Researcher: The target is a bacterial FeS cluster biogenesis domain-containing protein: MSSTDKNTLNITITDAAAQHIQALMDKAPEEAVALRLGIKTTGCSGNAYDIKYVEQAVDSSVDDEVKDNGAVLYIPKIYSWMLIGMTIDFITDELGNSRFDFVNPNETGRCGCGESFTVQR

The starting minibinder is: QNNPRAFLSKRQDREYLNVISMFTSVIVKLRSLGQMRYVREVQAFIPVEQPKLRANPGITEKEFRAFMRKMRRNLRKWQRILARLQ

Backbone model:
Amino acid sequence: MSSTDKNTLNITITDAAAQHIQALMDKAPEEAVALRLGIKTTGCSGNAYDIKYVEQAVDSSVDDEVKDNGAVLYIPKIYSWMLIGMTIDFITDELGNSRFDFVNPNETGRCGCGESFTVQR
Amino acid sequence: QNNPRAFLSKRQDREYLNVISMFTSVIVKLRSLGQMRYVREVQAFIPVEQPKLRANPGITEKEFRAFMRKMRRNLRKWQRILARLQ
Repeated sequence: MSSTDKNTLNITITDAAAQHIQALMDKAPEEAVALRLGIKTTGCSGNAYDIKYVEQAVDSSVDDEVKDNGAVLYIPKIYSWMLIGMTIDFITDELGNSRFDFVNPNETGRCGCGESFTVQR
Repeated sequence: QNNPRAFLSKRQDREYLNVISMFTSVIVKLRSLGQMRYVREVQAFIPVEQPKLRANPGITEKEFRAFMRKMRRNLRKWQRILARLQ
């Protein structure tokens, strides 16, 4: 029974990302009530993803809730269809900088070779 | 805003989000059945049609109805395909 709870949108939040999401909520301003995934289309070359605090009560008619590894994240319904199967990770790069890493299986780095979203990191 | 929702009445917006949510459900189910070619086809349809809504900020109710009929026709096609696979 333990594996079926994630099937609604098939979006994975890794343990590392979940820990950082929880830390963000621990440090959140008093007015912040949740974290929401933001998507900004960067022209024809892809999407940029970020995670932002939100100050208003979450409205289930416009957001989907994703729970994984003890973290909660809200995703706008207008975008959920493109994010099915996404993995949200938290990684440290070669320079020691830490950031969220968004792996969307429906996107490729296909500049000049194909189609799909290009992910900015 | 560049969000297609910015130009719709509250009722129109709710109708649009409902259809998009149904498409999301179809995609999840097709993926769970391993139908990745179908997943890609559904996901390709929405970006073709969604910009047309944004490109018409003065959309009339008649134009909105026509747009929604096209969306719902495509959705029903995929719901029938899904039913045969289950």

Modeller: All structures and binding effects here are predictions, not measurements, and may be mistaken.

Researcher: Is the binder variant with Arg5→Leu and Ile46→Leu a gain, a loss or neutral for binding?

Modeller: Neutral, as predicted. In the binder's opening loop, Leu5 rests on target Ile78, which arginine only grazes. On helix 2, Leu46 meets target Trp81 as isoleucine does. The starting design remains the baseline, the best so far.

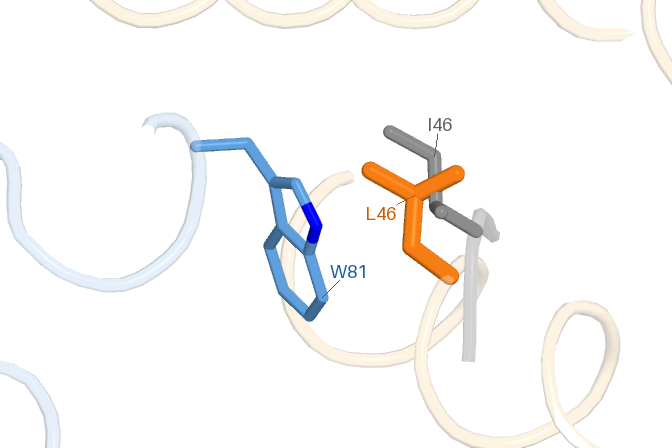
Ile46→Leu beside target Trp81, with the old side chain gray, the new one orange and target residues blue. The close-ups each come from a single predicted structure, whose polar contacts are dashed; the discussion ignores those that don't recur across predictions.

Researcher: After Leu17→Tyr and Ile46→Val, does it bind more or less avidly?

Modeller: Much less avidly, the prediction suggests. In the baseline, Leu17 on helix 1 lies against target Val62 and Ile78, and Ile46 against target Trp81. The variant has no reliable placement. Tyrosine may crowd its site, or valine may fall short.

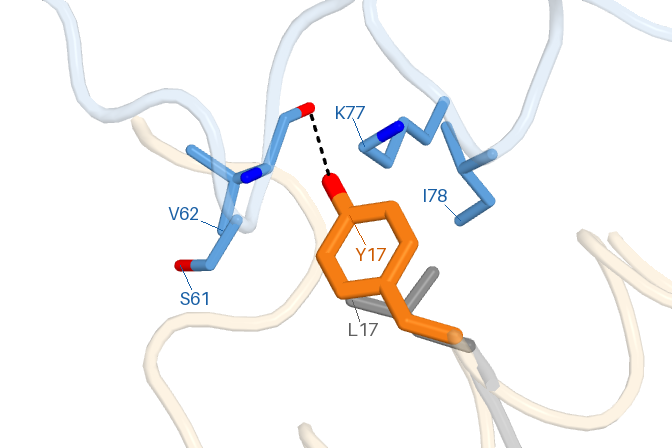
Leu17→Tyr near target Ser61, Val62, Lys77 and Ile78.

Researcher: Is it a worse binder than the baseline after Ile20→Val and Val28→Ile?

Modeller: Yes, it is predicted to bind worse. On helix 1, Ile20 originally contacts target Ile78, and Val28 target Ile84. How the variant docks is uncertain. Both replacements keep hydrophobic character, so size may matter at one site or both.

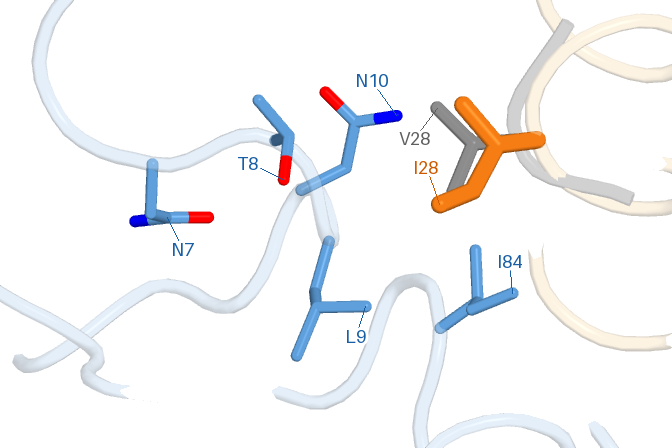
Val28→Ile near target Leu9, Asn10 and Ile84.

Researcher: How would you label Asp13→Glu with Arg54→Leu: gain, loss or neutral?

Modeller: A predicted gain, and this becomes the baseline. Neither old residue touches the target consistently. Now Glu13 on helix 1 grazes target Val62, and Leu54 on helix 2 forms a nonpolar contact with target Ile78. Binder Gln50 gains a hydrogen bond to that isoleucine's backbone, while binder Ile20 loses contact with it. Either replacement could be responsible.

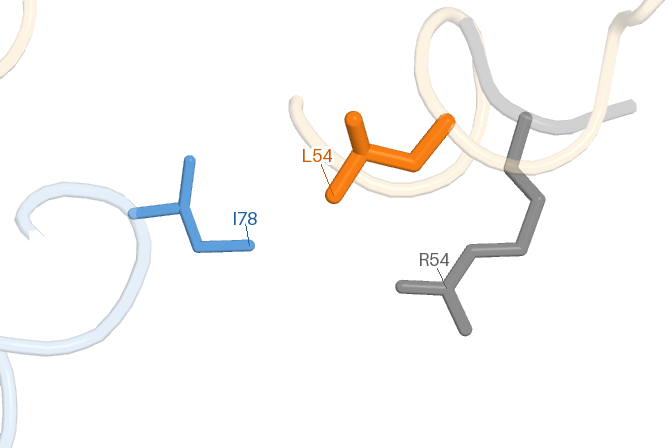
Arg54→Leu beside target Ile78, with the old binder overlaid on the new pose.

Researcher: With Arg40→Ser and Ala44→Trp, is binding more or less avid?

Modeller: Far less avid, as modelled. On helix 2, Ser40 gives up arginine's light touch on target Gln120. Ala44 sits against target Arg121, whereas Trp44 only brushes target Cys111. Binder Ile20 also leaves target Trp81. The large ring may fit poorly, though losing the arginine could matter too.

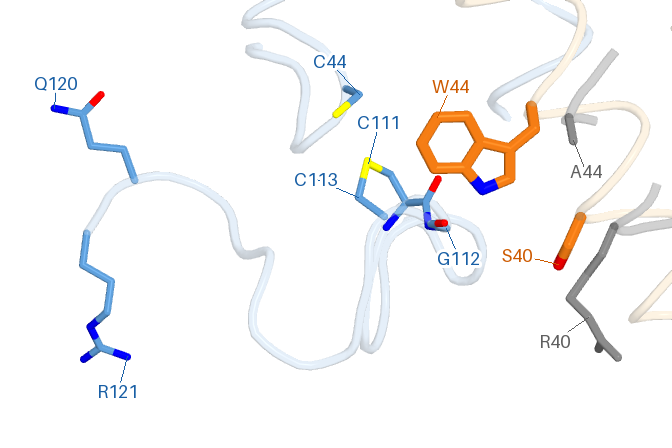
Arg40→Ser and Ala44→Trp near target Cys111, Gln120 and Arg121.

Researcher: Do Arg31→Lys and Leu54→Tyr make it a worse binder?

Modeller: No, predicted binding is about the same. Arg31 on helix 1 skims target Asn10, Ile84, Gly85 and Pro105; lysine settles against that isoleucine and hydrogen-bonds to its backbone. Tyr54 keeps leucine's contact with target Ile78. The binder shifts without a net benefit, so neither replacement is kept.

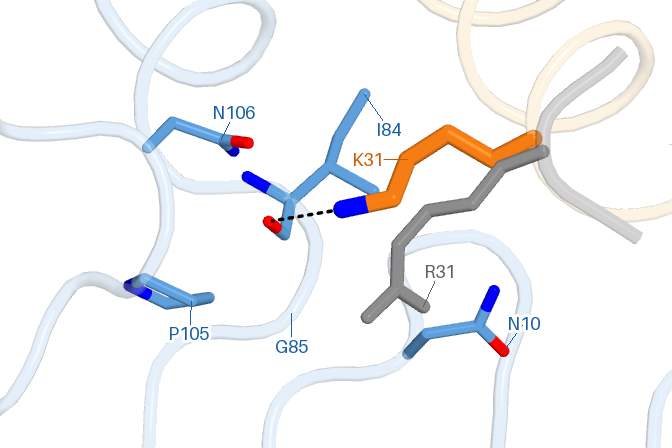
Arg31→Lys near target Asn10, Ile84, Gly85 and Pro105.

Researcher: Gain, loss or neutral for Arg31→Ala with Gln43→Phe?

Modeller: A large predicted loss. Gln43 on helix 2 contacts target Trp81 and Asn106 and hydrogen-bonds to the tryptophan's backbone. Phenylalanine's side chain cannot make that bond, and alanine lacks the reach of Arg31. With no dependable pose for the variant, the cause remains open.

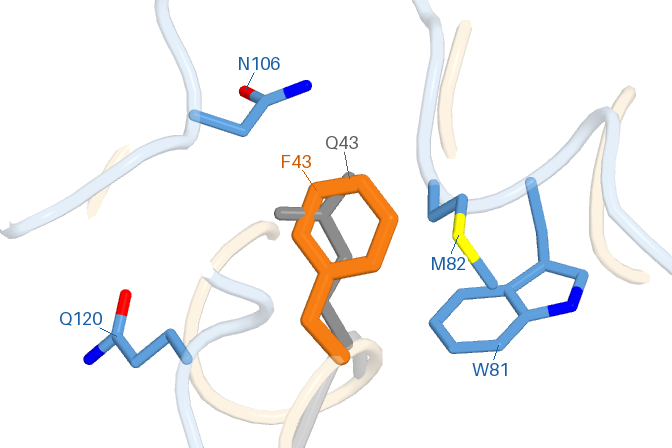
Gln43→Phe near target Trp81 and Asn106, with the variant overlaid on the earlier pose.

Researcher: After Arg5→Phe and Thr24→His, does it hold the target more or less avidly?

Modeller: Much less avidly, by prediction. In the baseline, Arg5 leans on target Ile78, while Thr24 on helix 1 meets target Ser80 and Trp81 and hydrogen-bonds to the latter's backbone. The variant cannot be placed with confidence. Histidine may be too bulky for so close an approach, but Phe5 could contribute.

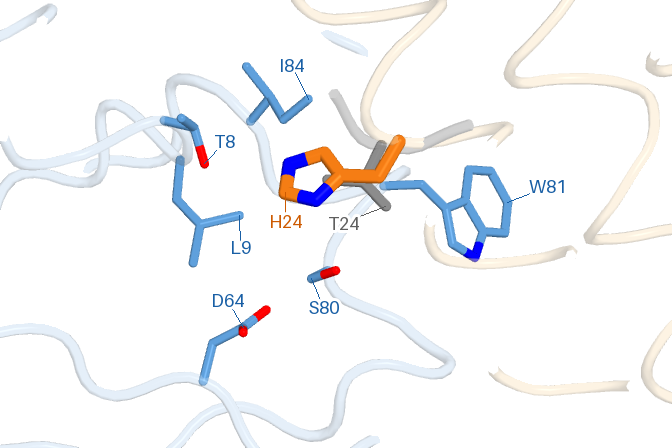
Thr24→His near target Ser80, Trp81 and Ile84.

Researcher: Is binding worse than the baseline's after Gln43→Phe and Pro47→Ile?

Modeller: No, it is predicted to be better, and both replacements carry forward. Phe43 loses glutamine's hydrogen bond but still contacts target Trp81 and Asn106. Ile47 keeps proline's contact with target Trp81 and adds target Arg110, while binder Leu17 leaves target Ile78. Aromatic packing or removing proline from helix 2 may help. The earlier loss with Phe43 evidently depends on its context.

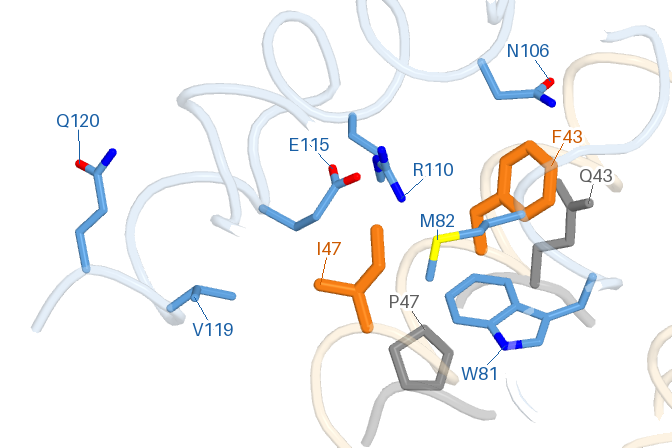
Gln43→Phe and Pro47→Ile near target Trp81, Asn106 and Arg110.

Researcher: Which label fits Arg5→Leu with Thr24→Ala: gain, loss or neutral?

Modeller: Neutral in the prediction, so the baseline stands. Leu5 makes fuller contact with target Ile78 than arginine does, and Ala24 retains target Trp81 but not Ser80. Binder Leu17 gains target Lys77 and Ile78, and binder Gln50 also settles against that isoleucine, but binder Ile27 loses target Trp81. These changes may offset one another.

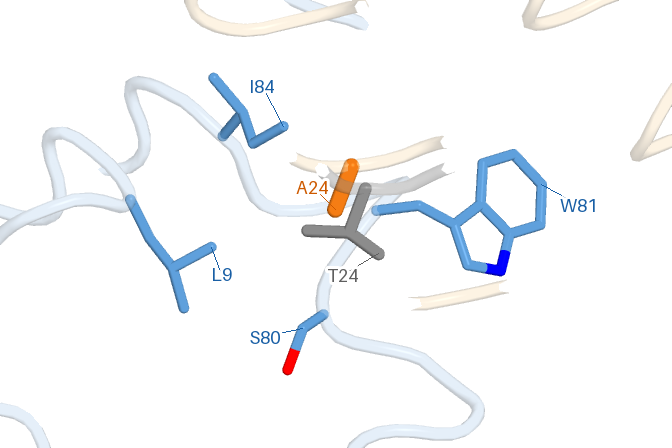
Thr24→Ala near target Leu9, Ser80, Trp81 and Ile84.

Researcher: Does it bind more or less avidly with Asn2→Asp and Pro4→Trp?

Modeller: Apparently neither; computed binding looks unchanged, and neither is kept. In the loop, Asp2 drops a faint contact with target Lys52. Trp4 lies on target Ile78 as proline does, so the larger ring seems to add little.

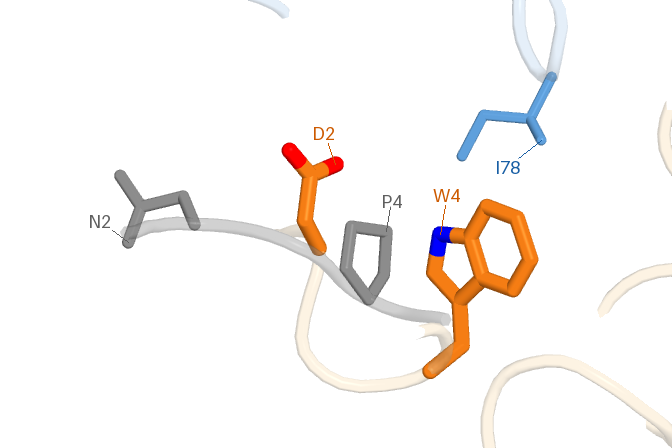
Pro4→Trp and Asn2→Asp with target Ile78, the old binder overlaid on the new pose.

Researcher: Is the variant with Phe43→Val and Gln50→Trp a worse binder?

Modeller: Yes, it is expected to bind far worse, and its pose is unresolved. Valine offers less surface than Phe43 presents to target Trp81 and Asn106. Tryptophan replaces the helix 2 amide that hydrogen-bonds to the backbone of target Ile78. Either change could undermine the fit.

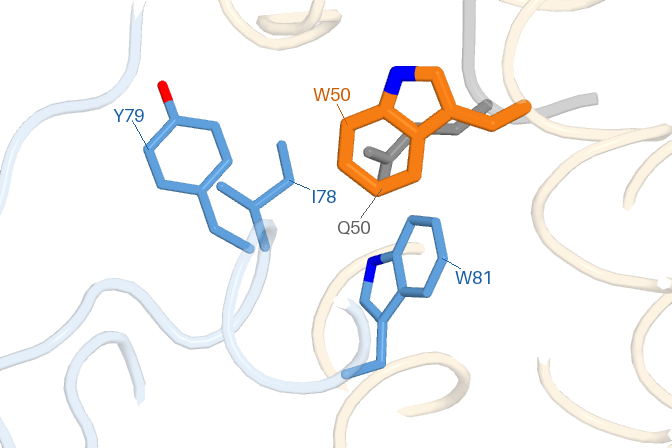
Gln50→Trp near target Ile78, Tyr79 and Trp81.

Researcher: Is Leu17→Glu with Ile46→Tyr a gain, a loss or neutral?

Modeller: A large computed loss, with no trustworthy docking arrangement. Leu17 contacts target Val62 in the baseline, and Ile46 contacts target Trp81. A charge beside valine could be costly, since burying it strips away water, and tyrosine may be too large beside the tryptophan.

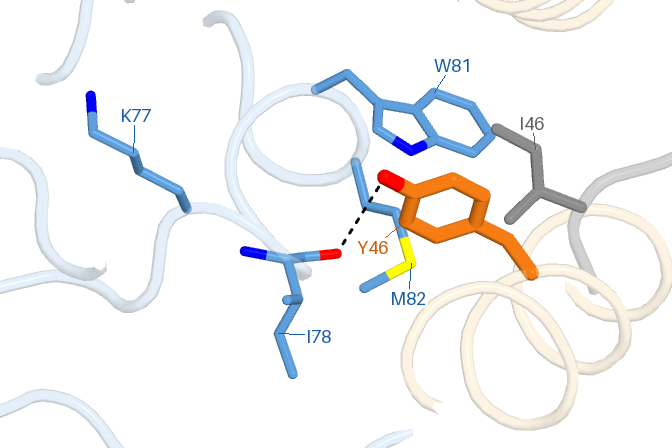
Ile46→Tyr near target Lys77, Ile78, Trp81 and Met82.

Researcher: After Asn2→His and Leu54→Thr, is binding more or less avid?

Modeller: Neither, it seems from the prediction, and the baseline stays. His2 loses asparagine's marginal contact with target Lys52. Leu54 only grazes target Ile78 in this baseline, and threonine does likewise, while binder Leu17 regains that residue. Position 54 appears not to require leucine.

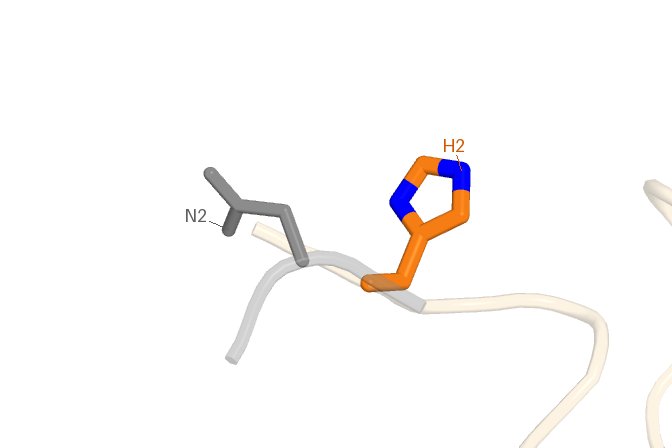
Asn2→His, with the old binder overlaid on the new pose and no target residue close enough to draw.

Researcher: Do Thr24→Val and Gln50→Val leave it binding worse than the baseline?

Modeller: Yes, far worse in the prediction, with no settled pose. Valine resembles Thr24 in shape but brings no hydroxyl to target Ser80 and Trp81. Since alanine is tolerated there, suspicion falls more on Val50, which cannot reproduce glutamine's hydrogen bond to target Ile78. The paired replacements leave that unproven.

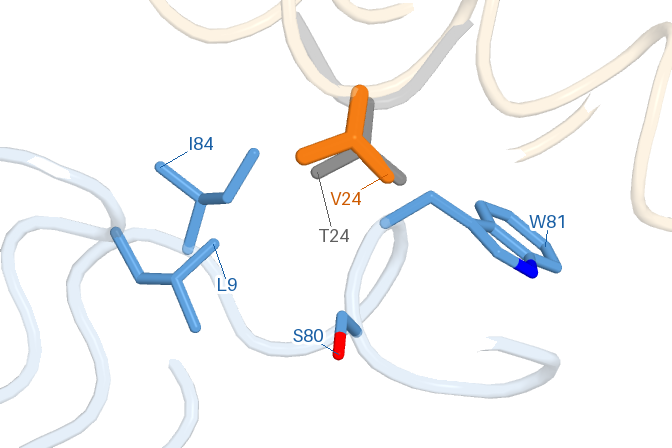
Thr24→Val near target Ser80, Trp81 and Ile84, with the variant overlaid on the earlier pose.

Researcher: Would you call Ile27→Val with Ala44→Ile a gain, a loss or neutral?

Modeller: A predicted loss. Ile27 on helix 1 spans target Trp81 and Ile84, whereas the shorter valine reaches only the latter. Neither residue at binder position 44 makes a lasting contact here, so the missing hydrophobic bridge is a plausible cause.

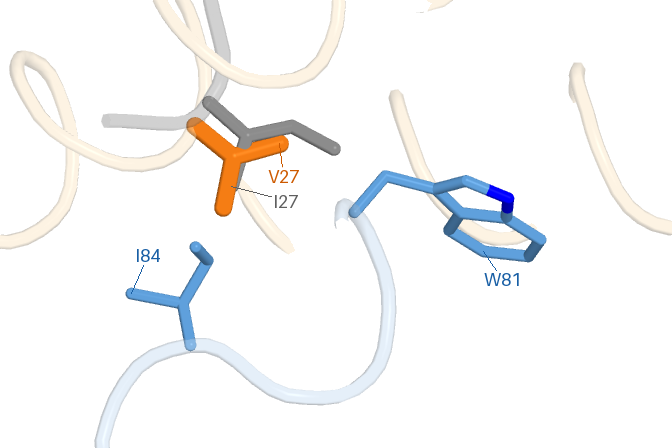
Ile27→Val beside target Trp81 and Ile84.

Researcher: With Arg5→Gln and Ile47→Ala, does it bind more or less avidly?

Modeller: More avidly, as modelled, making this the baseline. Gln5 rests on target Ile78, which arginine only skims. Ala47 gives up target Arg110 and scarcely reaches target Trp81, which binder Ile27 also loses. However, binder Asn3 now hydrogen-bonds to target Arg36, Pro4 meets target Tyr79, and Leu17 meets target Lys77. A better seated loop may outweigh the lost packing, though neither replacement can take sole credit.

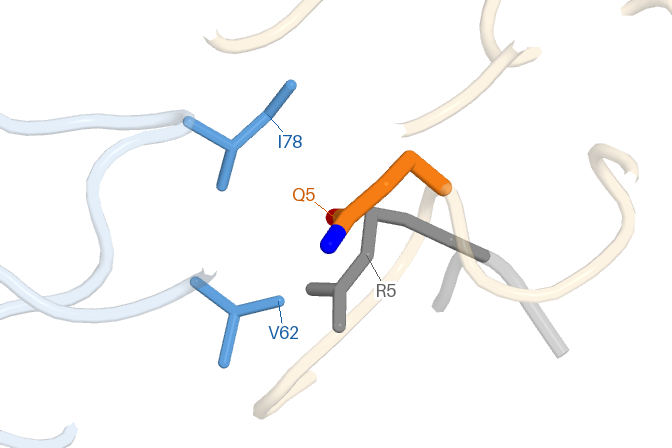
Arg5→Gln near target Val62 and Ile78.

Researcher: Is it a worse binder after Asn2→Trp and Gln50→Val?

Modeller: Yes, predicted binding is far worse. Trp2 trades a backbone hydrogen bond to target Arg36 for contact with target Trp81 and Met82. Val50 loses both the bond and the packing with target Ile78. Binder Asn3 moves from target Arg36 to Ile78, and Pro4 leaves target Tyr79. Although Thr24 regains its bond to the backbone of target Trp81, the lost polar anchors seem to matter more.

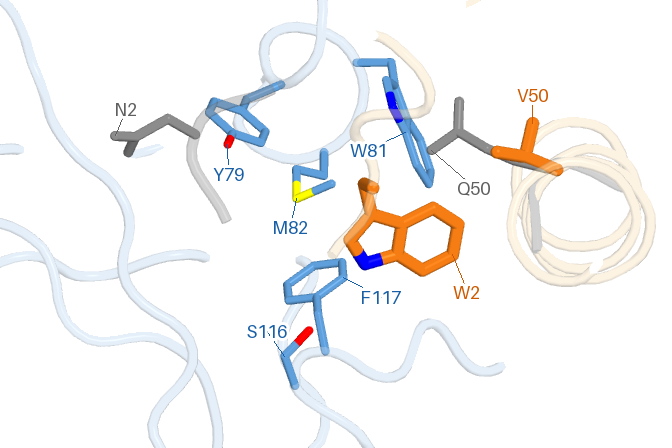
Asn2→Trp and Gln50→Val near target Tyr79, Trp81 and Met82, with the old binder overlaid on the new pose.

Researcher: Gain, loss or neutral for Asn3→Met with Ile46→Tyr?

Modeller: A large loss, by prediction. Met3 lies against target Ile78 and Tyr79 instead of hydrogen-bonding to target Arg36. Tyr46 still contacts target Trp81, but the binder shifts: Pro4 loses target Tyr79, Leu17 loses target Lys77, and Ile20 slides from target Trp81 to Ile78. The missing bond or tyrosine's bulk could drive this rearrangement.

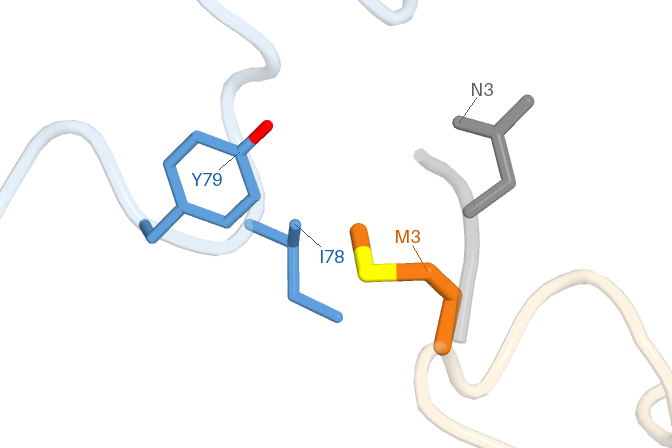
Asn3→Met near target Ile78 and Tyr79, with the old binder overlaid on the new pose.

Researcher: Which design ranks best overall?

Modeller: The one carrying Arg5→Gln, Asp13→Glu, Gln43→Phe, Pro47→Ala and Arg54→Leu relative to the start: QNNPQAFLSKRQEREYLNVISMFTSVIVKLRSLGQMRYVREVFAFIAVEQPKLLANPGITEKEFRAFMRKMRRNLRKWQRILARLQ

It is predicted to bind far better than the starting design, and its interface is modelled with confidence.

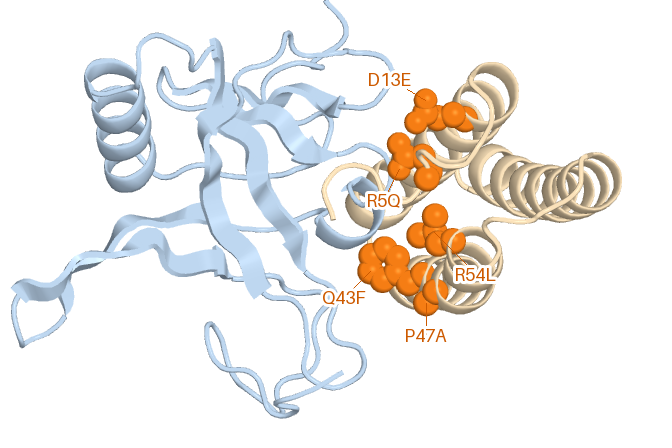
The final complex, with the target pale blue, the binder pale orange and side chains that differ from the start as orange spheres.

Researcher: What does this target want from a binder?

Modeller: The predictions favor mostly nonpolar cover for target Ile78, Trp81 and Ile84. Binder Pro4, Gln5, Tyr16, Leu17 and Leu54 surround the first; Ile20, Thr24, Phe43 and Ile46 meet the second; and Thr24, Ile27 and Val28 cover the third. They also favor hydrogen bonds from binder Gln50 to the backbone of target Ile78, and from binder Asn3 and the Asn2 backbone to target Arg36.

On the binder, that suggests amides at 3 and 50, leucine at 17, isoleucine or leucine at 46, and a small residue at 24, while keeping Ile20, Ile27 and Val28. Phenylalanine suits 43 alongside alanine or isoleucine at 47, and positions 4, 5 and 54 allow some variety. The predictions disfavor variants that replace Gln50 or carry tyrosine at 17 or 46, glutamate at 17, histidine at 24 or tryptophan at 44. Because every variant pairs replacements, each single-position preference remains an inference.